The target is an antibiotic biosynthesis monooxygenase family protein from Pseudovibrio, possibly just one domain of it. The binder is a 119-residue nanobody, numbered sequentially rather than by an antibody scheme.

Target sequence: MTKQALEVVEFKLKEGANRDAFMAAAHKTEAFVRGLDGFVNRTLSCSADNTWLDVVEWRDMAAAKEAGKKFMASEHVVEFCSFIDMDSTRMQHLSTHMKM

Starting nanobody: EVQLVESGGGVVQPGGSLRLSCAASGSISSINIAAWYRQAPGKQRELVALIMRAGHKLSADSVKGRFTISRVNAKDTVYLQMNSLRPEDTALYYCYMFLLGFDSVSSYWGQGTLVTVSS

The two are predicted to dock like this:
């Protein structure tokens, strides 16, 4: 059986970014992301030190890779990306071995 | 080694125009996001305009209608057309390129090109 893929993206917002405006931009991506083939779940979280984690579960690694291409090509994500301090961005994909 | 080289800066009167260019030297993979930033004396570096690989773009409110970012498809070159320049546009302008692989992130900054708008 193919293991689910977990996509983890860590980032900070640009200096002076409005958090409510960023969340509004993030919400505009919801229908688009939910409609991508292989989408399972998404959790966007923020730590006490203003580090954001965007965690998306995909059916498998192939679905995650294809979704990433479509995300970066989408008009729905340009505003979302404009809030992010891109130098702070870290991304990895993990194979899910256990989920309770 | 990848270096971004900006050009096209200079001194111009208010209302004038300039076109900035940014080219990558060296071999890089496809660029996902290209952008222009600027930093005026005593101010924070700010995003001026951003363009995605697919051509979607966004400009800062302060430059909307006056500045246009563009790129040539499948090329390592990005442009900023600056029209109706104002003294407050005086700044050091930086090119930025962001490459997102599946498990990799690479970002590159240029050295900057100075734009001075003075009467």

The site spans a helical surface, from target Met61 to Asp87, and a neighbouring strand, Arg90 to His93. The nanobody's CDR1 and CDR2 loops face the helices around Met72 and Val78, while CDR3 reaches along the strand. Framework residues touch target Lys14, Glu15 and Asp87.

Every structure and binding outcome here is a computer prediction, not a measurement. Each step mutates the baseline, meaning the best design so far.

## Step 1: An amide in CDR3

Problem: What does D103N do to the starting nanobody?

Solution: Computed binding goes down sharply. Binder Asp103 hydrogen-bonds to both the backbone and side chain of target His93. Asparagine keeps the shape without the charge, but this variant cannot be placed reliably, so no contacts explain the drop.

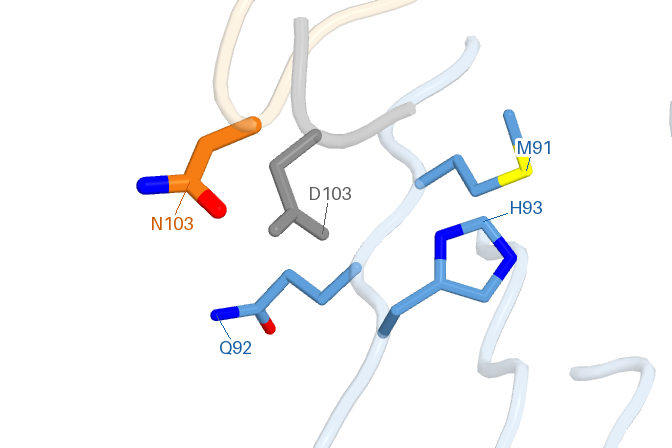
D103N beside target Met91, Gln92 and His93, with the old side chain gray, the new one orange and target residues blue. Throughout, dashed lines are the polar contacts of just the one model drawn; a bond that most other predictions lack is treated as absent in the text.

## Step 2: Methionine at 102

Problem: How does the CDR3 mutation F102M fare?

Solution: It ranks far worse. Binder Phe102 rests against target Met61, Ala64, Lys65 and His93, and its backbone hydrogen-bonds to His93. The methionine variant has no trustworthy pose. A flexible chain may be a poor substitute for a flat ring here.

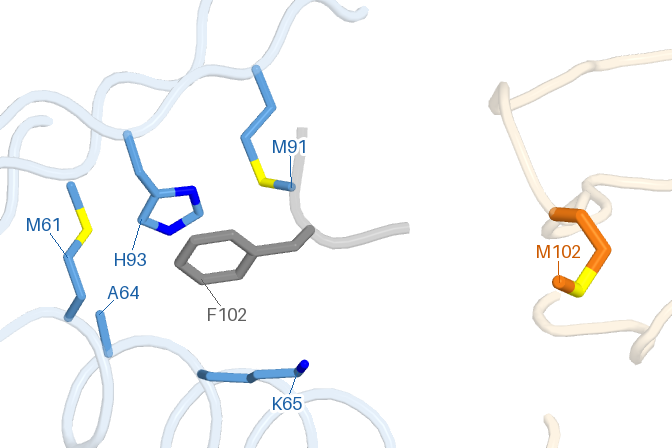
F102M overlaid on the baseline pose, with target Met61, Ala64, Lys65 and His93.

## Step 3: Two CDR3 aromatics

Problem: What happens when Y96F and F102L come together?

Solution: The pair scores far below the baseline. Binder Tyr96 touches target Met86 and hydrogen-bonds to Asp87. Phenylalanine lacks its hydroxyl, while leucine removes the ring at 102. The binding pose is uncertain, and this step cannot divide the blame.

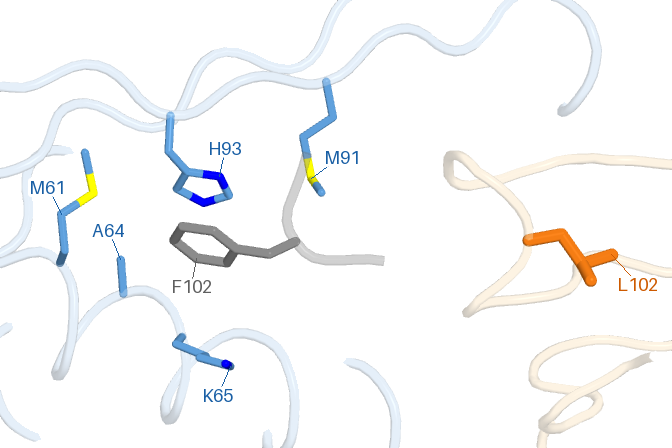
F102L overlaid on the baseline pose, with target Met61, Ala64, Lys65 and His93.

## Step 4: A charge in CDR1

Problem: What is the effect of N32D?

Solution: Predicted affinity rises greatly, and Asp32 joins the baseline. Binder residue 32 lies against target Met72 both before and after, so the contacts do not explain the gain. The added negative charge might influence the loop's shape or the wider electrostatics.

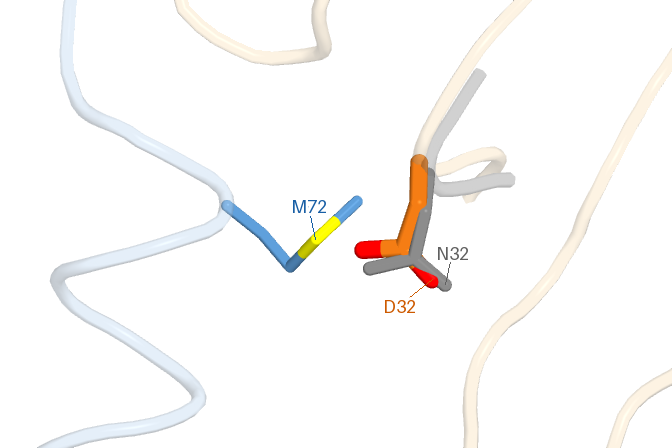
N32D next to target Met72.

## Step 5: Tyrosine at 50

Problem: How does L50Y, at the start of CDR2, compare?

Solution: It ranks worse. Binder Leu50 touches only target Ser82. Tyrosine contacts Val78, Cys81 and Ser82 and hydrogen-bonds to the backbones of Val78 and Ser82, while binder Met52 gains target Val77. The richer contacts do not pay off, perhaps because burying a large, polar-tipped ring has its own cost.

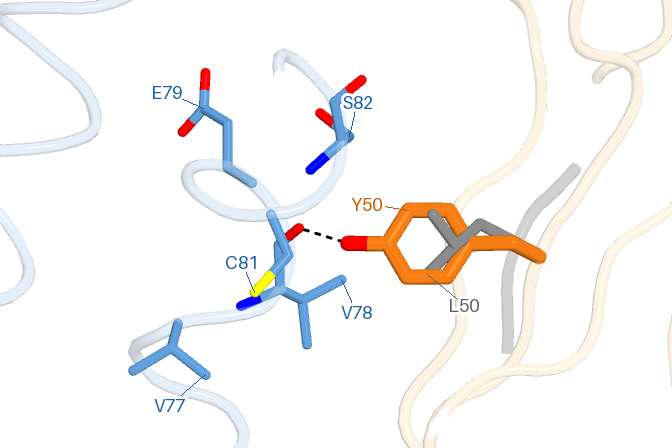
L50Y beside target Val78, Cys81 and Ser82.

## Step 6: Two tyrosines in CDR2

Problem: What do M52Y and H56Y do together?

Solution: Computed binding goes down a long way. Binder residue 52 keeps target Val78, trades Met72 for Val77 and adds a hydrogen bond to Val78's backbone. Residue 56 loses its bonds to the backbones of target Ala73 and Glu75, though it still touches Ser74 and Glu75 and reaches Val78.

Binder Ile33, Tyr37 and Leu50 also lose contacts, while Val105 gains target Arg90. The added bulk may shift the whole nanobody, but neither mutation is isolated.

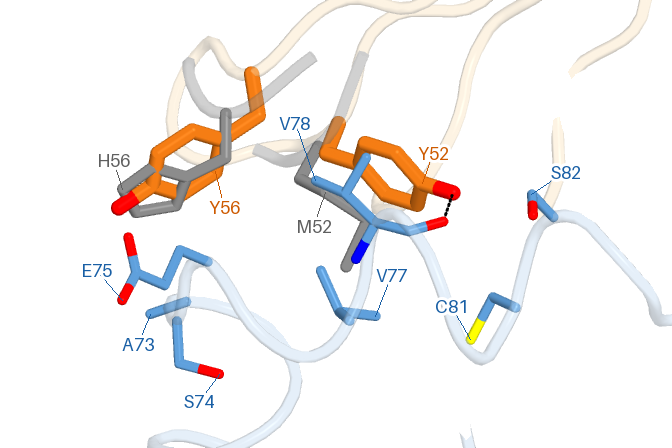
H56Y and M52Y near target Ala73, Ser74, Glu75, Val77 and Val78.

## Step 7: Leucine at 32

Problem: Binder Asp32 touches the nonpolar target Met72, so what does D32L do?

Solution: Predicted affinity falls steeply, and no dependable pose emerges. Leucine looks like a natural partner for methionine, yet aspartate outranks both it and asparagine. The position probably does more than supply nonpolar contact.

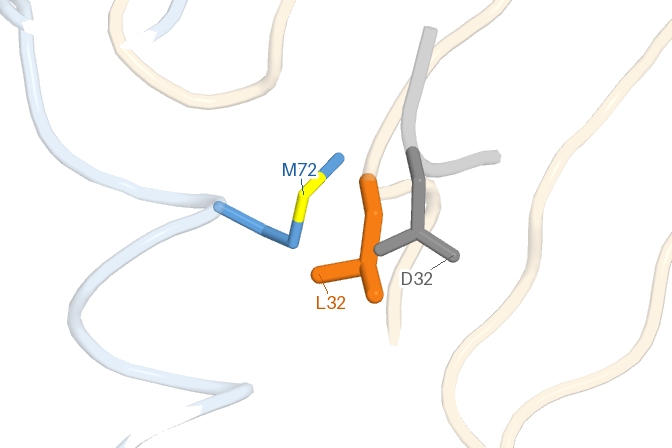
D32L next to target Met72.

## Step 8: Tyrosine at 103

Problem: What follows from D103Y in CDR3?

Solution: The variant scores below the baseline. Both of binder Asp103's hydrogen bonds to target His93 disappear, and the tyrosine finds no consistent partner. Binder Val105 gains target Met91, but Tyr37, Gln44 and Tyr96 lose interactions with target Lys14, Glu15 and Asp87, respectively. The ring seems poorly suited to bonding with the strand.

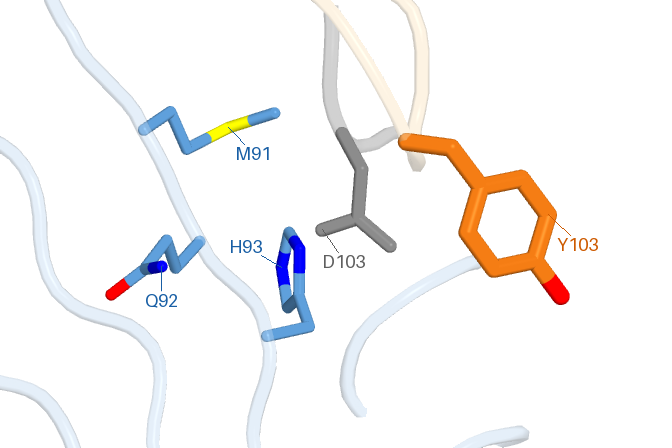
D103Y beside target Met91, Gln92 and His93.

## Step 9: Valine at 52

Problem: What does shortening a CDR2 side chain with M52V do?

Solution: The ranking is about the same, so Met52 stays. Valine keeps target Val78 and exchanges Met72 for Val77. Nearby contacts reshuffle: binder Leu50 moves from target Ser82 to Val78, Leu47 picks up Ser82, and His56 and Tyr37 each lose an interaction. This nonpolar patch apparently accepts a smaller aliphatic residue.

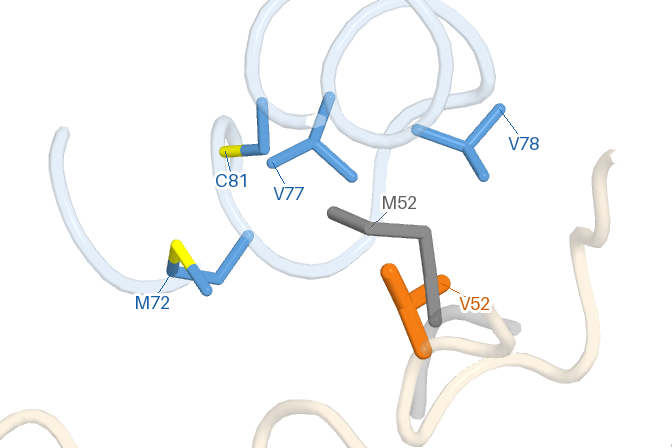
M52V among target Met72, Val77, Val78 and Cys81.

## Step 10: Leucine at 102

Problem: How does F102L behave on its own?

Solution: It ranks far worse. No reliable pose replaces the one in which binder Phe102 lies between the target's helix and strand, suggesting that hydrophobicity alone is insufficient. This mutation could account for the drop in step 3, though the baseline differs and Y96F remains untested alone.

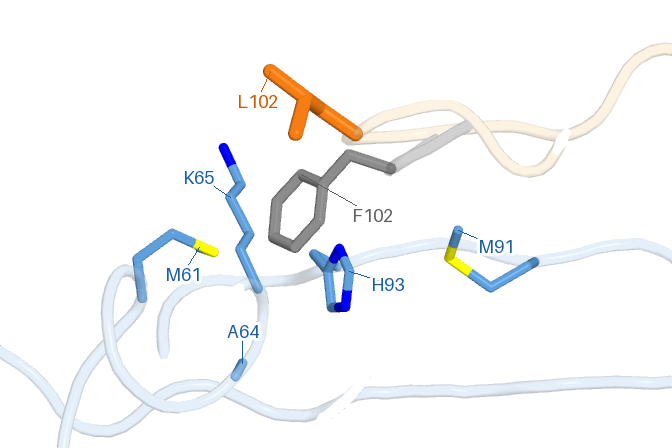
F102L with target Met61, Ala64, Lys65 and His93.

## Step 11: Glutamine at 102

Problem: What does the polar mutation F102Q do?

Solution: Computed binding goes down heavily. Binder Gln102 retains target Lys65 and the backbone hydrogen bond to His93, but no longer packs against Met61, Ala64 or His93. Binder Asp103 loses its bond to His93's backbone and Tyr96 its bond to target Asp87, though a few contacts form elsewhere. The ring probably helps seat the surrounding loop.

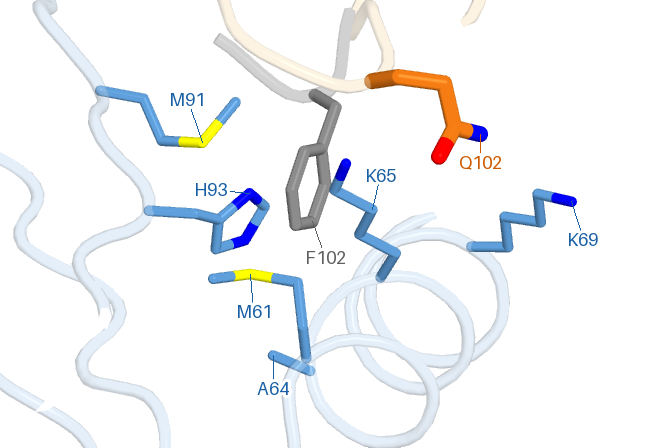
F102Q with target Met61, Ala64, Lys65 and His93.

## Step 12: Two small hydroxyls

Problem: What comes of K57S in CDR2 together with V105T in CDR3?

Solution: The pair scores above the baseline, and both mutations carry forward. Binder residue 57 only grazes target Val78, before and after. Threonine at 105 keeps valine's branched shape and its contact with target Thr89, and adds a hydrogen bond to that residue's backbone.

Binder Leu47 also gains target Lys14, while His56 loses its bond to target Glu75's backbone. The new hydrogen bond is a plausible contributor, but neither mutation can take sole credit.

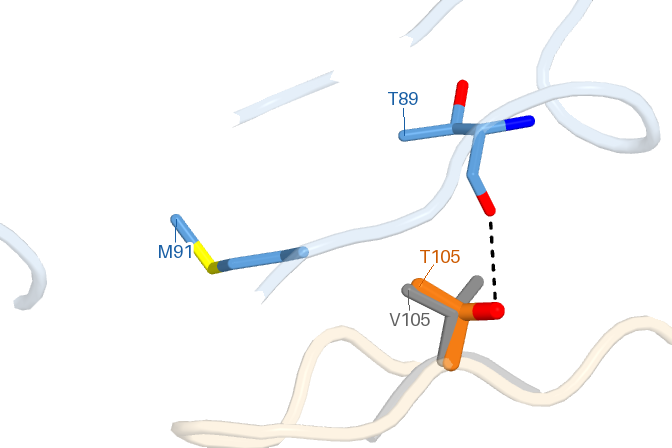
V105T beside target Thr89 and Met91.

## Step 13: Serine at 103

Problem: How does the smaller side chain of D103S fare?

Solution: Predicted affinity falls. Binder Ser103 merely brushes target Met91 and makes neither of aspartate's hydrogen bonds to His93. Binder His56 also loses target Val78. Serine can form hydrogen bonds, but may be too short to make them here.

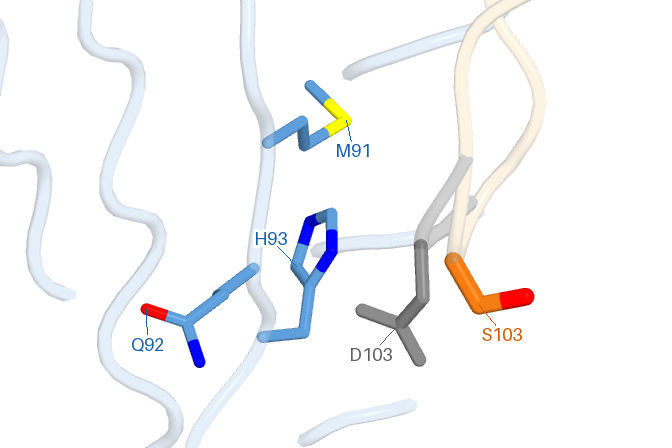
D103S beside target Met91, Gln92 and His93.

## Step 14: Mutations in two loops

Problem: What do M52K in CDR2 and F98V in CDR3 do together?

Solution: The variant ranks far worse and cannot be positioned with confidence. Binder Met52 contacts target Met72 and Val78, where lysine would bring a charge to a nonpolar patch. Binder Phe98 covers target Met86 and Thr89, which valine may not reach. Either mutation, or both, could be responsible.

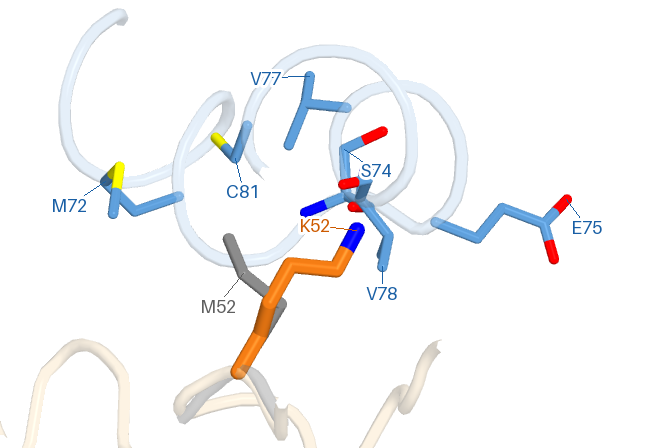
M52K overlaid on the baseline pose, near target Met72, Val77 and Val78.

## Step 15: Leucine at 52

Problem: How does M52L compare with the baseline?

Solution: Computed binding holds roughly level, and Met52 stays. Leucine keeps target Val78 but lets go of Met72. Binder His56 regains its bond to target Glu75's backbone, while His56 and Leu58 lose Val78 and Gln44 loses its bond to target Glu15. As with valine, exact shape seems to matter little.

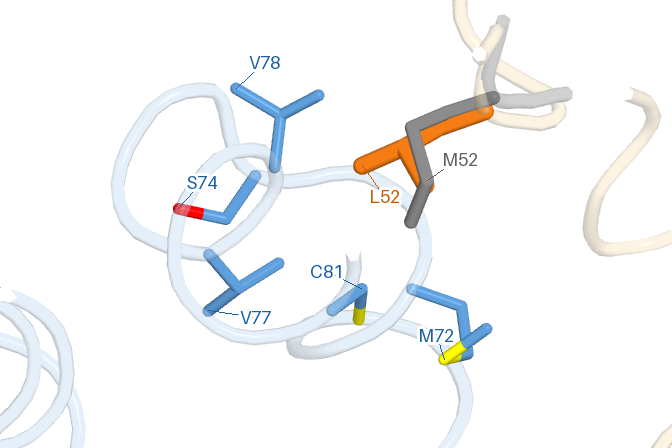
M52L among target Met72, Val77, Val78 and Cys81.

## Step 16: Asparagine at 103

Problem: What does D103N do now that the baseline carries N32D, K57S and V105T?

Solution: Predicted affinity rises, and Asn103 enters the baseline. It keeps the hydrogen bond to target His93's backbone and gives up the one to its side chain. Binder Leu58 loses target Val78.

Tyrosine and serine both lost that backbone bond, so it may matter more than the charge. Yet this same mutation ranked far worse in step 1. The contacts do not explain the reversal, and the effect appears to depend on the rest of the sequence.

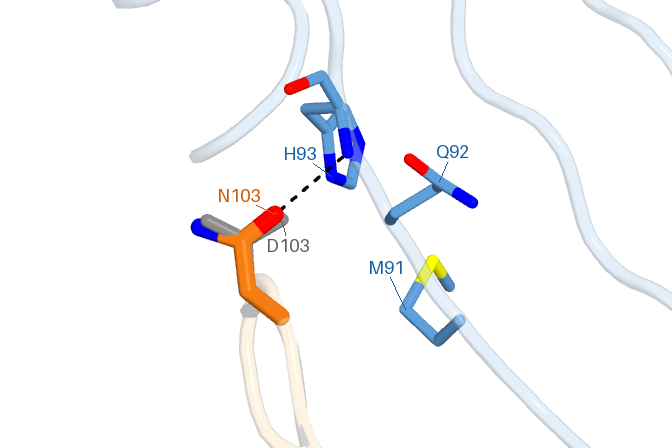
D103N beside target Met91, Gln92 and His93.

## Step 17: Tyrosine at 57

Problem: What does S57Y do at the edge of CDR2's contact area?

Solution: It scores far below the baseline. Serine and tyrosine both make only glancing contact with target Val78, so the interface offers no explanation. The ring may disturb the binder's own loop.

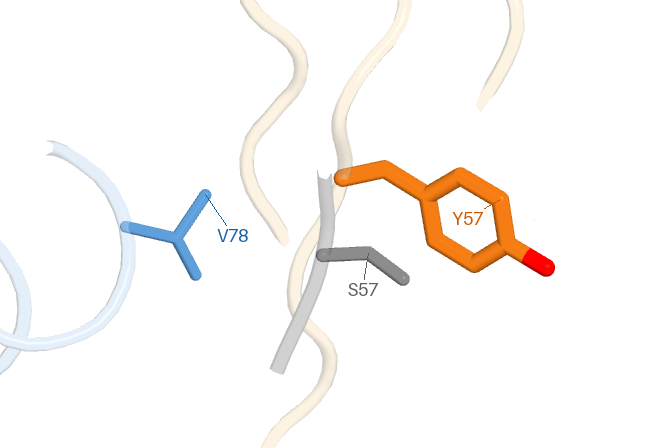
S57Y near target Val78.

## Step 18: Tyrosine at 102

Problem: What does adding a hydroxyl with F102Y do?

Solution: Computed binding goes down markedly. Binder Tyr102 still contacts target Lys65 and His93 and keeps the backbone hydrogen bond, but loses Met61 and Ala64. The hydroxyl may stop the ring from settling against those nonpolar residues.

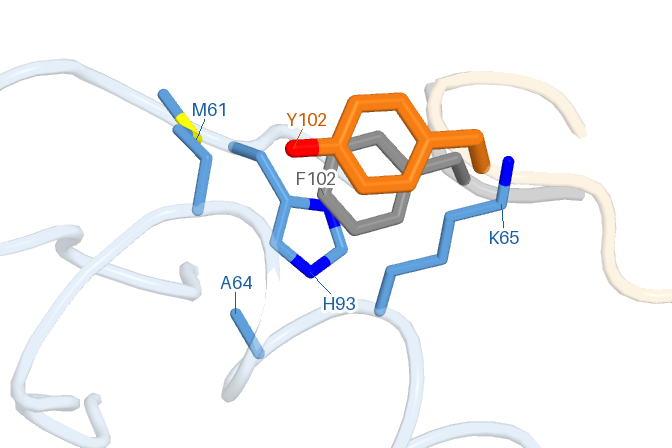
F102Y with target Met61, Ala64, Lys65 and His93.

## The resulting design

The best design comes from step 16 and carries N32D, K57S, D103N and V105T. It ranks far better than the starting nanobody, with a confidently predicted interface.

Final nanobody: EVQLVESGGGVVQPGGSLRLSCAASGSISSIDIAAWYRQAPGKQRELVALIMRAGHSLSADSVKGRFTISRVNAKDTVYLQMNSLRPEDTALYYCYMFLLGFNSTSSYWGQGTLVTVSS

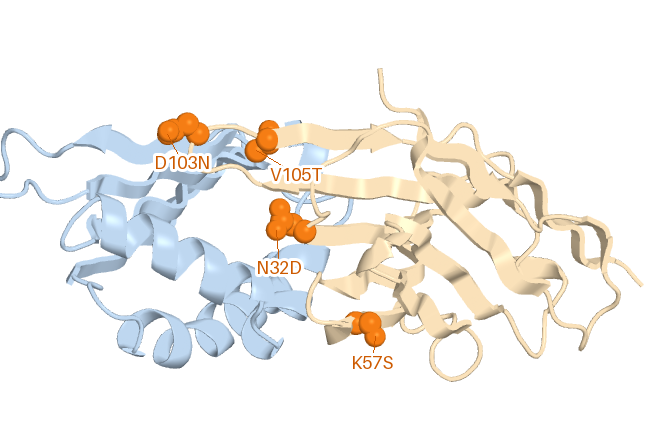
The whole final complex, with the target pale blue, the binder pale orange and side chains that differ from the start as orange spheres.

## What this target wants

The predictions favor phenylalanine at binder position 102, against target Met61, Ala64, Lys65 and His93. Methionine, leucine, glutamine and even tyrosine all rank far worse. They also favor compact polar residues that bond to the target's backbone: Asn103 to His93, in the final sequence context, and Thr105 to Thr89, tested only alongside Ser57.

On the helical side, binder position 52 suits a moderate nonpolar residue, with methionine, valine and leucine ranking alike. Aspartate is preferred at 32, although it makes no notable target contact in the final model. Binder Ile33, Phe98 and Leu100 cover the target's methionines at 72, 86 and 91, while Tyr96, Ser107 and Trp109 hydrogen-bond to target Asp87. None of those six is tested alone.

The predictions argue against leucine at binder position 32, serine or tyrosine at 103, and extra tyrosines in CDR2, whether at 50, at 57, or at 52 and 56 together. Additional contacts do not guarantee a better ranking, and a mutation's predicted effect can reverse when the baseline changes.